Reading a nanobody interface through its mutants

The starting design is a 124-residue nanobody that sits against a mostly helical surface of its target, a Sel1 repeat-containing protein, holding on mainly through two loops, CDR2 and CDR3.

Target sequence: MNRTGRTLALGCLLLLHPLLANAGGNSLLIPAVGRCTLNTQPDNLPAALSACQQAAQGGDAQAQYELGQFYYDGKSTPRDLTQALNYFEQASLQGHAQAQYQLGLMFFRGEGVQANNIQAYIVLKMAAVNGSEDALDQADEVSGQMKKEDLEVATQVLGQIFRKYLLELQTAEGRTPFAPFPDSAKP

Starting nanobody: EVQLLESGGGEVQPGGSLRLSCAASGFTVGIPSMSWYRQAPGKQREWVSTILAFGSTFYAESVKGRFTISRDNAKNTLYLQMSSLRAEDTAVYYCAKLRRPNIVSRSEDDYDYWGQGTLVTVKP

In silico complex, binder last:
């Protein structure tokens, strides 16, 4: 995270005005070229969908997440849980927190895939660490329905995932945090 | 077509060791997640161990520290090294391929291909 020295001993006076807007220049480095936004007018939807599909095919996790939602919602196309699951899985393998959250819900509810509380719990815990605020409460709900043996398996898996990630950080291997399947997640 | 063929079972004394092999064809063994299951006489089939696509391994509590799952991509073969064997390890051992890559499951319904099994007998 970009926890710079903004919390200096000067307290909160530190000229945090538009300076943070200038520091948000990183967000301004994400131009809308080839825009993947599917919240658009119906006559623009074919072009937006084409842009999202191209970005997703190139490995853009946000585009993969947007396409997952597109097929999951069924608002602008017939609902396709198989496509939704595949796109959420692609984004999830890259550490996309909201995709991990949605994927966890799909495993918990058996949507497009057989219900699997072990997998749901693991992915929801990863989503929470990657910044999904809703995932903690959802993981608690899932764990409350799990057999003791299944929770033990899930905990063992999470422990190994987190240990591998921490070891890789110590060796200065720059990876997306909590992306358990780096690089080989790409088709 | 996908096929799985287990071998390496047999009789062994308590405390002994065996290595089971699962020769795979029709897919590359290193790509999907793979598991070992076992079924003792008169009991339901139970999960023993899983190796994930990226090499992370997980074990049933009853075998943890005694069994090691591994694979050799050059030979397209999955292994289960068993040590410190006990009478309660007597079972037919099966290897299985997960339908979906990159998931963890103990549910047999998530496995789409199974071997025929190999019998391990630990003498009293």
């Amino acid at each position: 995270m970009n926890r710079t020295g903004r919390t200096l001993a000067l307290g909160c006076l530190l000229l945090l005005h538009p300076l943070l807007a200038n520091a948000g220049g990183n967000s301004l480095l994400i131009p809308a070229v080839g825009r993947c936004t599917l919240n658009t007018q119906p006559d623009n939807l074919p072009a937006a969908l084409s842009a999202c599909q191209q970005a997703a095919q190139g490995g853009d996790a946000q585009a993969q997440y947007e396409l997952g939602q597109f097929y999951y919602d069924g608002k602008s196309t017939p609902r396709d849980l198989t496509q939704a699951l595949n796109y959420f899985e692609q984004a999830s393998l890259q550490g996309h927190a909201q995709a991990q959250y949605q994927l966890g819900l799909m495993f918990f509810r058996g949507e497009g895939v057989q219900a699997n509380n072990i997998q749901a719990y693991i992915v929801l815990k990863m989503a929470a660490v990657n910044g999904s605020e809703d995932a903690l409460d959802q993981a608690d709900e899932v764990s409350g329905q799990m057999k003791k043996e299944d929770l033990e398996v899930a905990t063992q898996v999470l422990g190994q995932i987190f240990r591998k990630y921490l070891l890789e950080l110590q060796t200065a291997e720059g990876r997306t945090p909590f992306a358990p399947f780096p690089d080989s997640a790409k088709p | 077509e996908v096929q799985l063929l287990e071998s390496g079972g047999g009789e062994v004394q308590p405390g002994g060791s065996l290595r089971l092999s699962c020769a795979a064809s029709g897919f590359t063994v290193g790509i999907p997640s793979m598991s070992w299951y076992r079924q003792a006489p008169g009991k339901q089939r139970e999960w023993v161990s899983t190796i994930l696509a990226f090499g992370s391994t997980f074990y049933a509590e009853s075998v943890k520290g005694r069994f090691t799952i591994s694979r050799d991509n050059a030979k397209n073969t999955l292994y289960l090294q068993m040590s410190s064997l006990r009478a309660e390890d007597t079972a037919v051992y099966y290897c299985a391929k997960l339908r979906r890559p990159n998931i963890v499951s103990r549910s047999e319904d998530d496995y789409d291909y199974w071997g025929q099994g190999t019998l391990v007998t630990v003498k009293p």

Residues are numbered sequentially along each chain, not by an antibody scheme. All structures and mutation effects here come from computation, with no experimental measurement.

In CDR2, F58 rests on target Q156, V157 and Q160, while the backbones of its neighbours T57 and Y59 hydrogen-bond to the same helix. In CDR3, N102, I103 and V104 gather around target Q119. Two arginines flank them, R100 forming a salt bridge with target E89 and R106 with target D150.

Each nanobody mutant is compared with the reference, the best design so far, which is initially the starting design.

Q: What does F54P/S105N do?

A: It is predicted to be severely damaging. In the reference, F54 in CDR2 grazes target K164 and the target's C-terminal tail, and S105 in CDR3 grazes target N116. The mutant cannot be placed reliably, so its contacts are unknown. Proline may constrain CDR2 unfavorably, or asparagine may be too large for position 105.

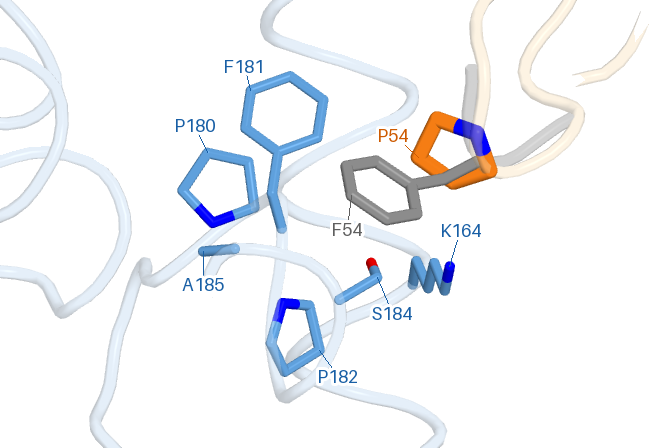
F54P laid onto the reference pose, with the old side chain in gray, the new one in orange, and target residues including K164, P182 and S184 in blue. These views use one predicted model apiece and draw its polar contacts as dashes; the text counts only contacts that most of the models share.

Q: How does S56I/D109E fare?

A: The modelled interface improves, and this mutant becomes the reference. Where S56 only brushes target Q160, isoleucine lies against V157, Q160 and I161, plausibly covering a hydrophobic patch on that helix. In CDR3, the longer E109 turns a packing contact with target Q114 into a hydrogen bond. Either mutation could contribute.

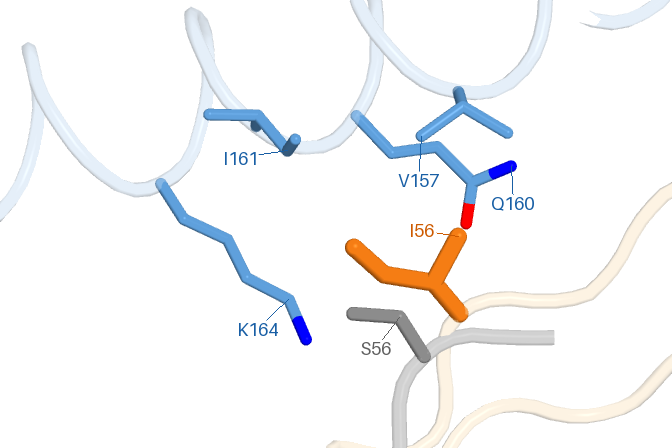
S56I beside target V157, Q160, I161 and K164.

Q: What happens with V104I/S105Y?

A: The modelled interface deteriorates sharply, and no dependable pose emerges. V104 normally nestles against target I118, I122 and V157, with its backbone bonded to target N116 and Q119. Extra bulk here or at neighbouring position 105 may keep the loop from seating.

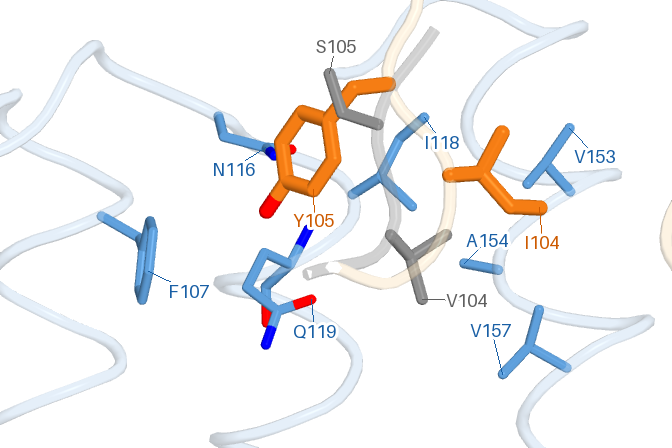
V104I/S105Y laid onto the reference pose, among target residues including N116, I118, Q119 and V157.

Q: And F54D/N102H?

A: This pair is predicted to be strongly advantageous, and both mutations join the reference. H102 keeps the backbone hydrogen bond to target Q119 and adds packing against target L93, which N102 lacks in the preceding reference. D54, like the phenylalanine, only skims target K164 in this model, although its negative charge may suit the lysine. Their contributions cannot be separated.

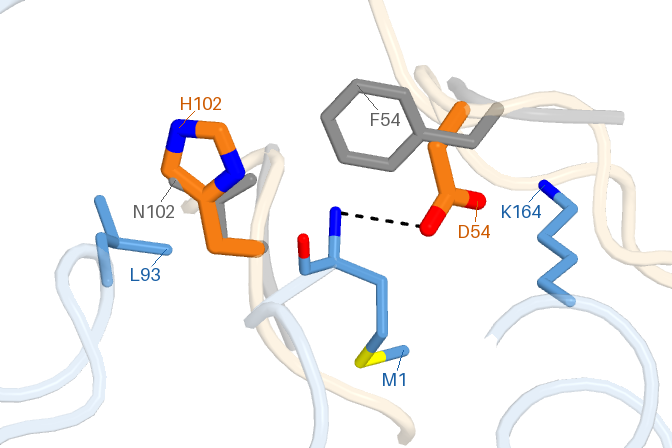
F54D/N102H with target M1, L93 and K164.

Q: What is the effect of I56Q/F58I?

A: It is predicted to be tolerated, with no clear gain, so the reference stays. Q56 keeps target Q160 but lets go of V157, and I58 keeps target Q156 and V157 but lets go of V153. Binder R106 meanwhile gains contact with target E149. Some CDR2 packing appears to be expendable.

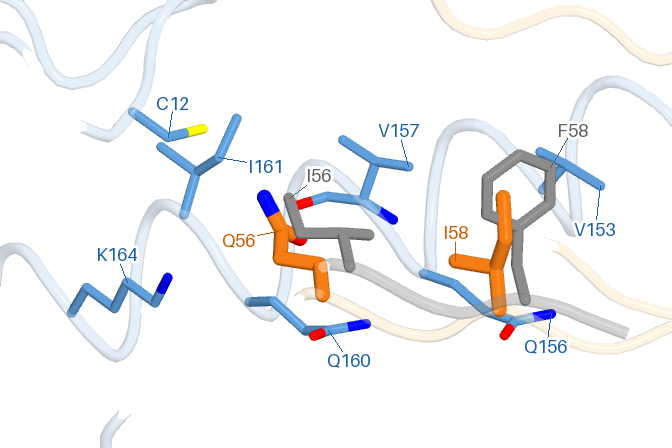
I56Q/F58I facing target residues including V153, Q156, V157 and Q160.

Q: Where does T57S/S105L lead?

A: To a large deterioration of the modelled interface. S57 retains the backbone bond to target Q160, but L105 finds no stable partner and the nanobody shifts. Binder I103 loses its packing on target Q119, and V104 on target V157, while framework K64 meets target Q156. With the losses next to position 105, the leucine is the likelier cause.

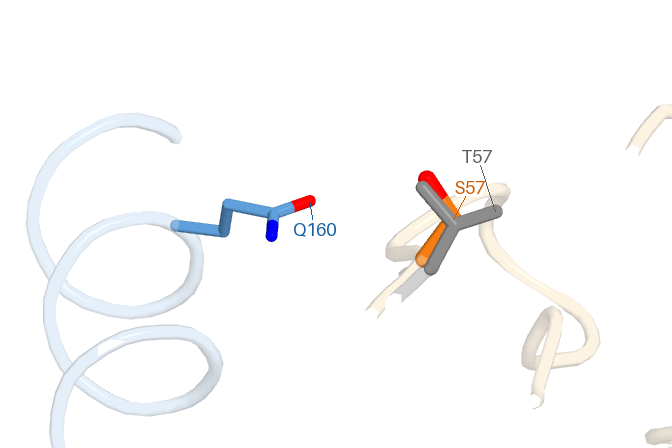
T57S beside target Q160.

Q: How about G55R/F58A?

A: The pair is predicted to be advantageous and is carried forward. R55 lightly touches target Q160, where glycine has no lasting contact. A58 gives up target V153 and V157 but keeps Q156, and binder I56 regains target I161, a contact missing from the preceding reference. Lost packing does not readily explain a gain; perhaps the two mutations let CDR2 settle differently.

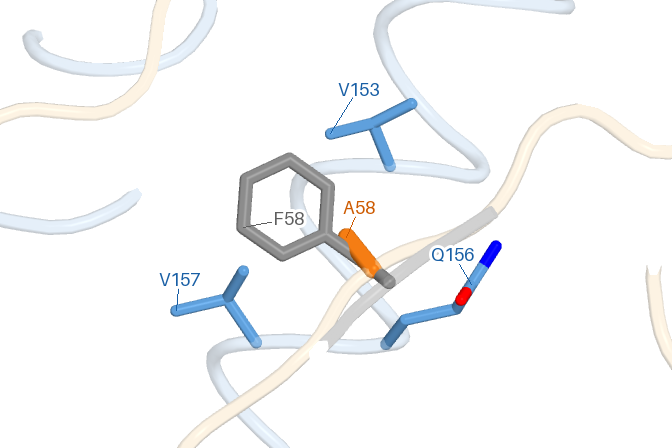
F58A against target V153, Q156 and V157.

Q: What does Y59L/H102V change?

A: The modelled interface holds about level, and the reference is kept. L59 preserves the backbone bond to target Q156. V102 loses target L93 and the bond to Q119, and binder R100, I103 and V104 also shed contacts. In possible compensation, binder P101 now leans on target L85 and E89 and bonds to Q119 through its backbone.

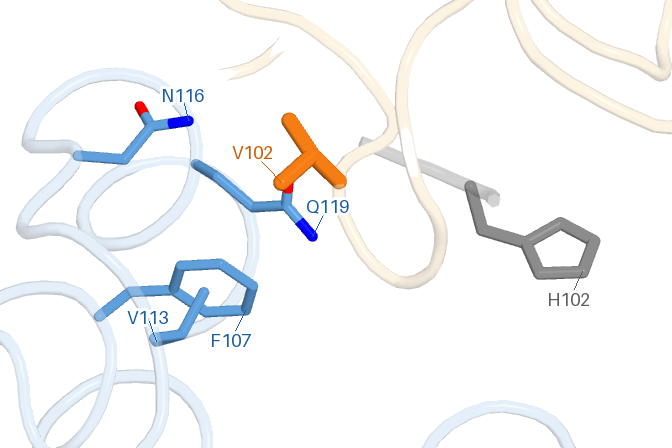
H102V near target F107, V113, N116 and Q119, with the reference binder laid onto the new pose.

Q: What comes of I103T/R106P?

A: Heavy damage is predicted. The smaller, more polar T103 loses the aromatic ring of target F107. P106 still touches target I118 but cannot form the salt bridge to D150, and proline also restricts the backbone. Binder A58 loses target Q156 as well. Either CDR3 mutation could be costly.

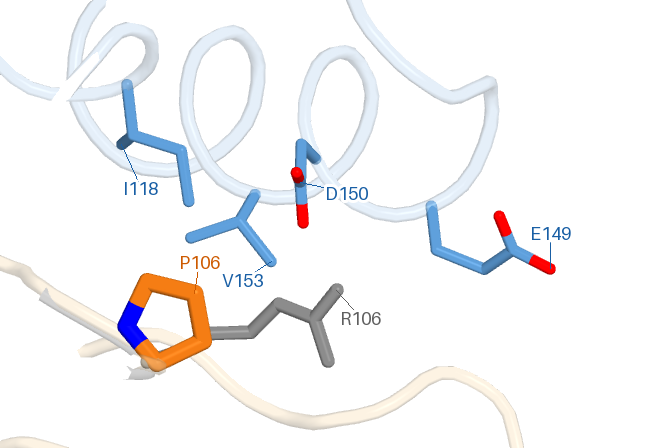
R106P with target I118, E149, D150 and V153.

Q: How does A58L/D110N compare?

A: The modelled interface deteriorates markedly. L58 adds contact with target V157, N110 stays at the fringe of target Q114 and N116, and binder E109 gains packing on Q114. However, binder I56 loses target I161, and R100 loses its hydrogen bond to target N86. These modest changes do not fully explain so large a drop.

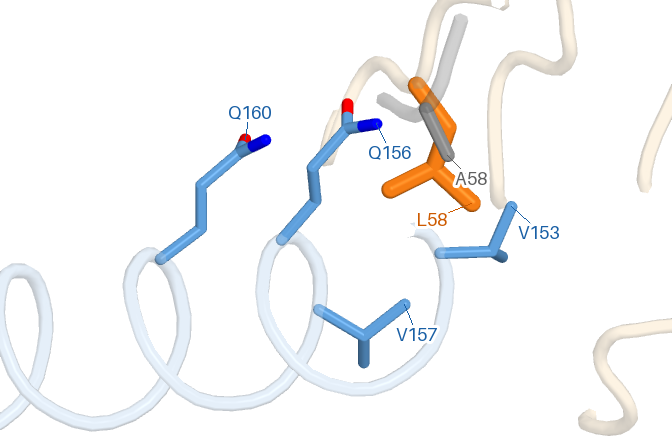
A58L beside target V153, Q156, V157 and Q160.

Q: What about I56S/R106P?

A: This is predicted to be highly damaging. S56 keeps target Q160 but no longer reaches the hydrophobic V157 and I161, and P106 again forfeits the salt bridge to target D150. Two large losses sharing R106P cast suspicion on the proline, though neither isolates it.

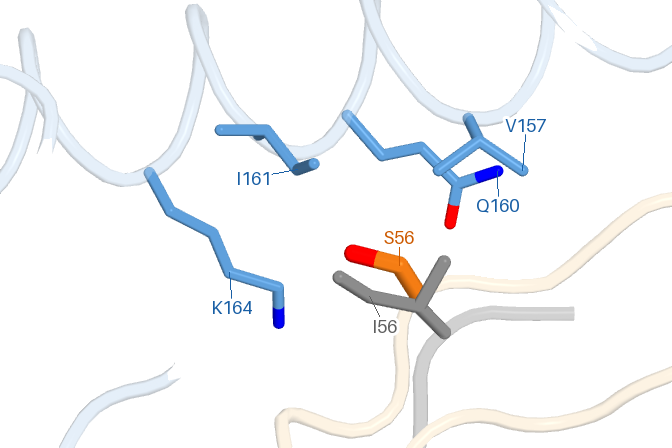
I56S with target V157, Q160, I161 and K164.

Q: How does the interface respond to I103V/S107D?

A: The mutations are predicted to be tolerated, but are not carried forward. V103 still lies against target F107 and Q119, and D107 hydrogen-bonds to target Q114 as serine does. Valine is close to threonine in shape yet keeps the F107 contact, suggesting that hydrophobic character counts for more than length at position 103.

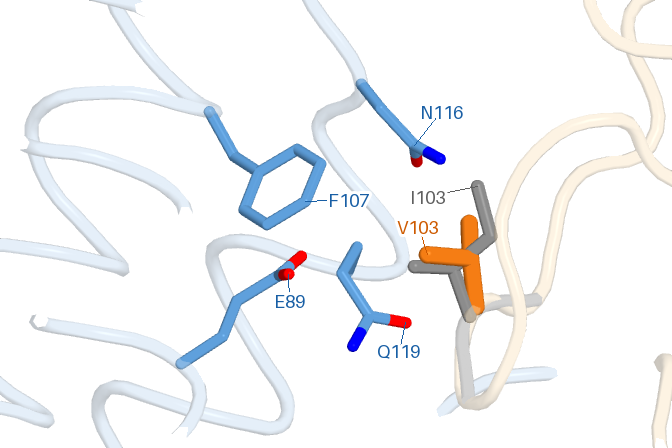
I103V among target E89, F107, N116 and Q119.

Q: What follows from T57I/Y59K?

A: The modelled interface neither improves nor deteriorates appreciably, and the reference stands. Both positions keep their hydrogen bonds, to target Q160 and Q156 respectively, and binder E109 picks one up with target Q114. The CDR2 bonds use backbone atoms, which probably explains why such different side chains fit.

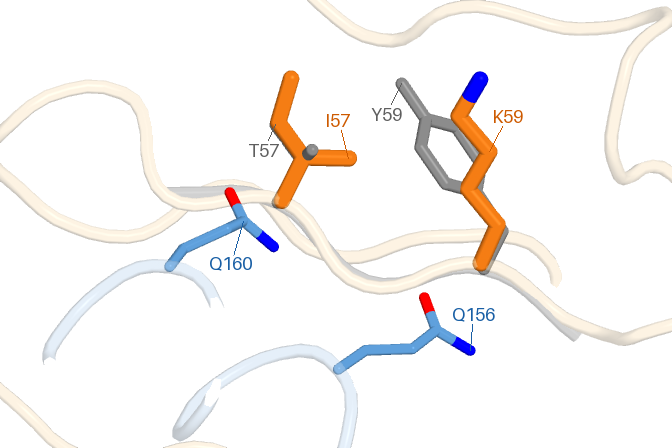
T57I/Y59K alongside target Q156 and Q160.

Q: What does A58F/R100W bring?

A: A steep deterioration of the modelled interface. R100 rests on target L85, hydrogen-bonds to N86 and pairs with E89, whereas tryptophan merely leans on E89. The pose moves, bringing binder P101 and H102 onto target F107. F58 reaches target V157, but binder I56 loses its hydrophobic contacts and Y59 its backbone bond. Since earlier references carry F58, losing the arginine is the more probable cause.

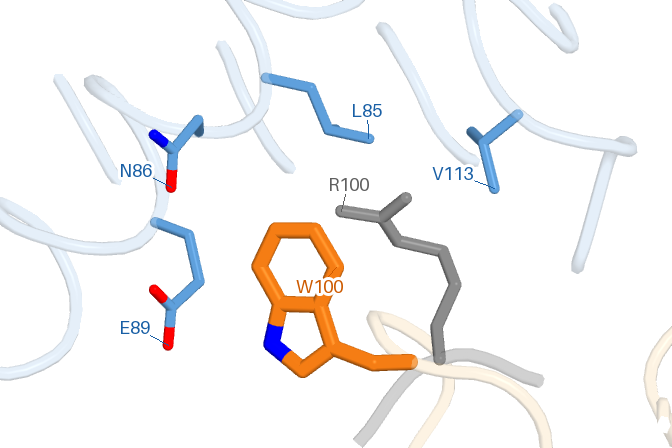
R100W with target L85, N86, E89 and V113.

Q: And A58V/I103V?

A: Both are predicted to be tolerated together, leaving the reference in place. V58 extends from target Q156 to V153 and V157, while V103 again holds target F107 and Q119. Extra packing at position 58 brings no evident benefit.

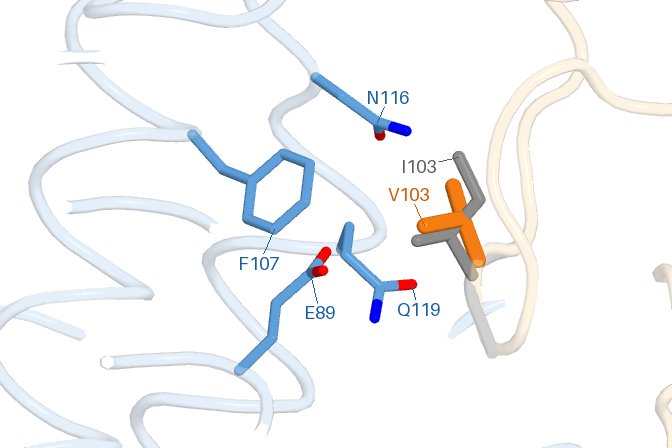
I103V beside target E89, F107, N116 and Q119.

Q: How does I56W/A58V turn out?

A: It is predicted to be damaging. W56 trades target V157 for K164, and binder D54 loses the backbone hydrogen bond that it makes to that lysine in the reference. V58 makes the same contacts as in the previous, tolerated mutant, which points to tryptophan being too bulky here.

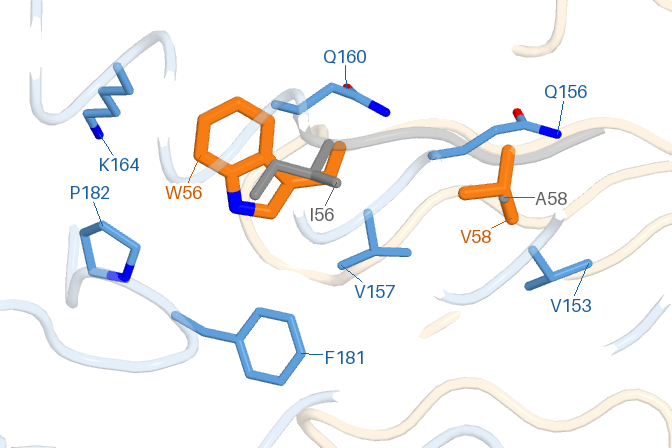
I56W/A58V with target residues including V153, Q156, V157, Q160 and K164.

Q: What happens with A58V/R100D?

A: The modelled interface deteriorates. V58 touches target Q156 and V157, while D100 loses the arginine's contacts and places a negative charge near target E89. Given that A58V is tolerated alongside I103V, swapping attraction for repulsion is the likely explanation.

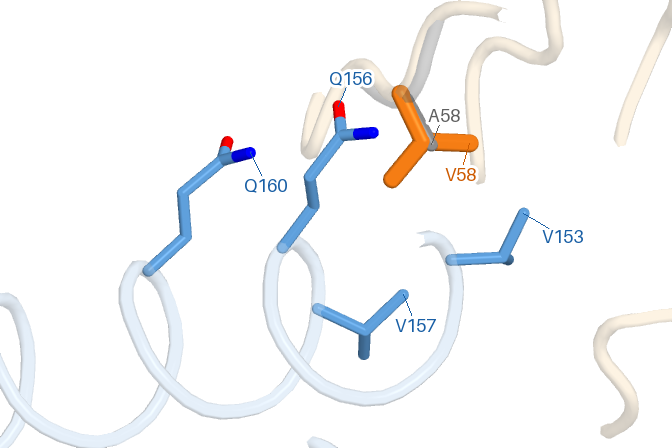
A58V near target V153, Q156, V157 and Q160, with the reference binder laid onto the new pose.

Q: What is the effect of D54Y/S105Y?

A: It is predicted to be very damaging. In the current reference, D54 forms a salt bridge with target K164. Y54 keeps the backbone bond and lies against target K164 and F181, but the charge pairing is gone. Y105 only grazes target F107 and N116, the nanobody shifts, and A58 leaves target Q156. Both the lost charge and the bulk at 105 may matter.

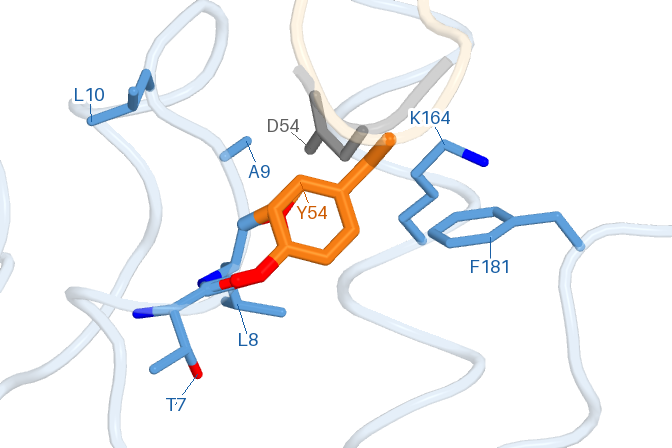
D54Y near target residues including K164 and F181, with the reference binder laid onto the new pose.

The best design overall is the reference reached with G55R/F58A. It differs from the start by F54D/G55R/S56I/F58A/N102H/D109E, and its confidently modelled interface is greatly improved.

Final nanobody: EVQLLESGGGEVQPGGSLRLSCAASGFTVGIPSMSWYRQAPGKQREWVSTILADRITAYAESVKGRFTISRDNAKNTLYLQMSSLRAEDTAVYYCAKLRRPHIVSRSEEDYDYWGQGTLVTVKP

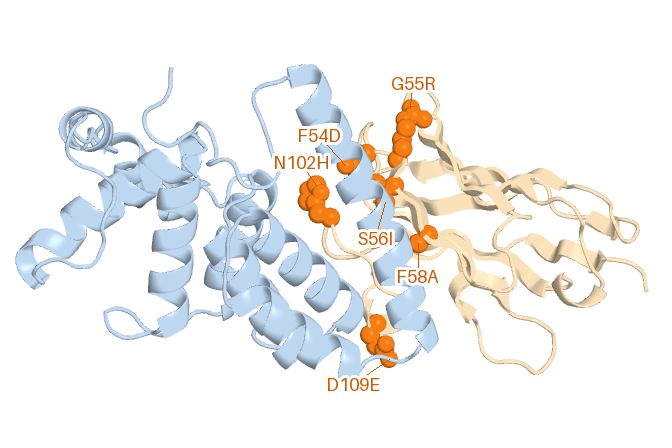
The whole final complex, with the target in pale blue, the binder in pale orange and the side chains that differ from the start as orange spheres.

For this target, the predictions favor a CDR3 with a hydrophobic centre between positive charges. R100 pairs with target E89 and R106 with target D150. Between them, H102 rests on target L93, though valine is tolerated there; isoleucine or valine at 103 covers target F107; and V104 fits against target I118 and V157 while its backbone bonds to N116 and Q119. Further along, serine or aspartate at 107 supplies a hydrogen bond to target Q114.

In CDR2, they favor aspartate at 54 opposite target K164 and a medium-sized side chain such as isoleucine at 56, over target V157 and I161. Alanine is enough at 58, while 57 and 59 work through their backbones and accept varied side chains.

The predictions argue against aspartate or tryptophan at 100, proline at 106 and tryptophan at 56, with the caution that each comes paired with another mutation. They also favor keeping serine at 105: it hardly touches the target, yet every mutant that enlarges it is predicted to be severely damaging.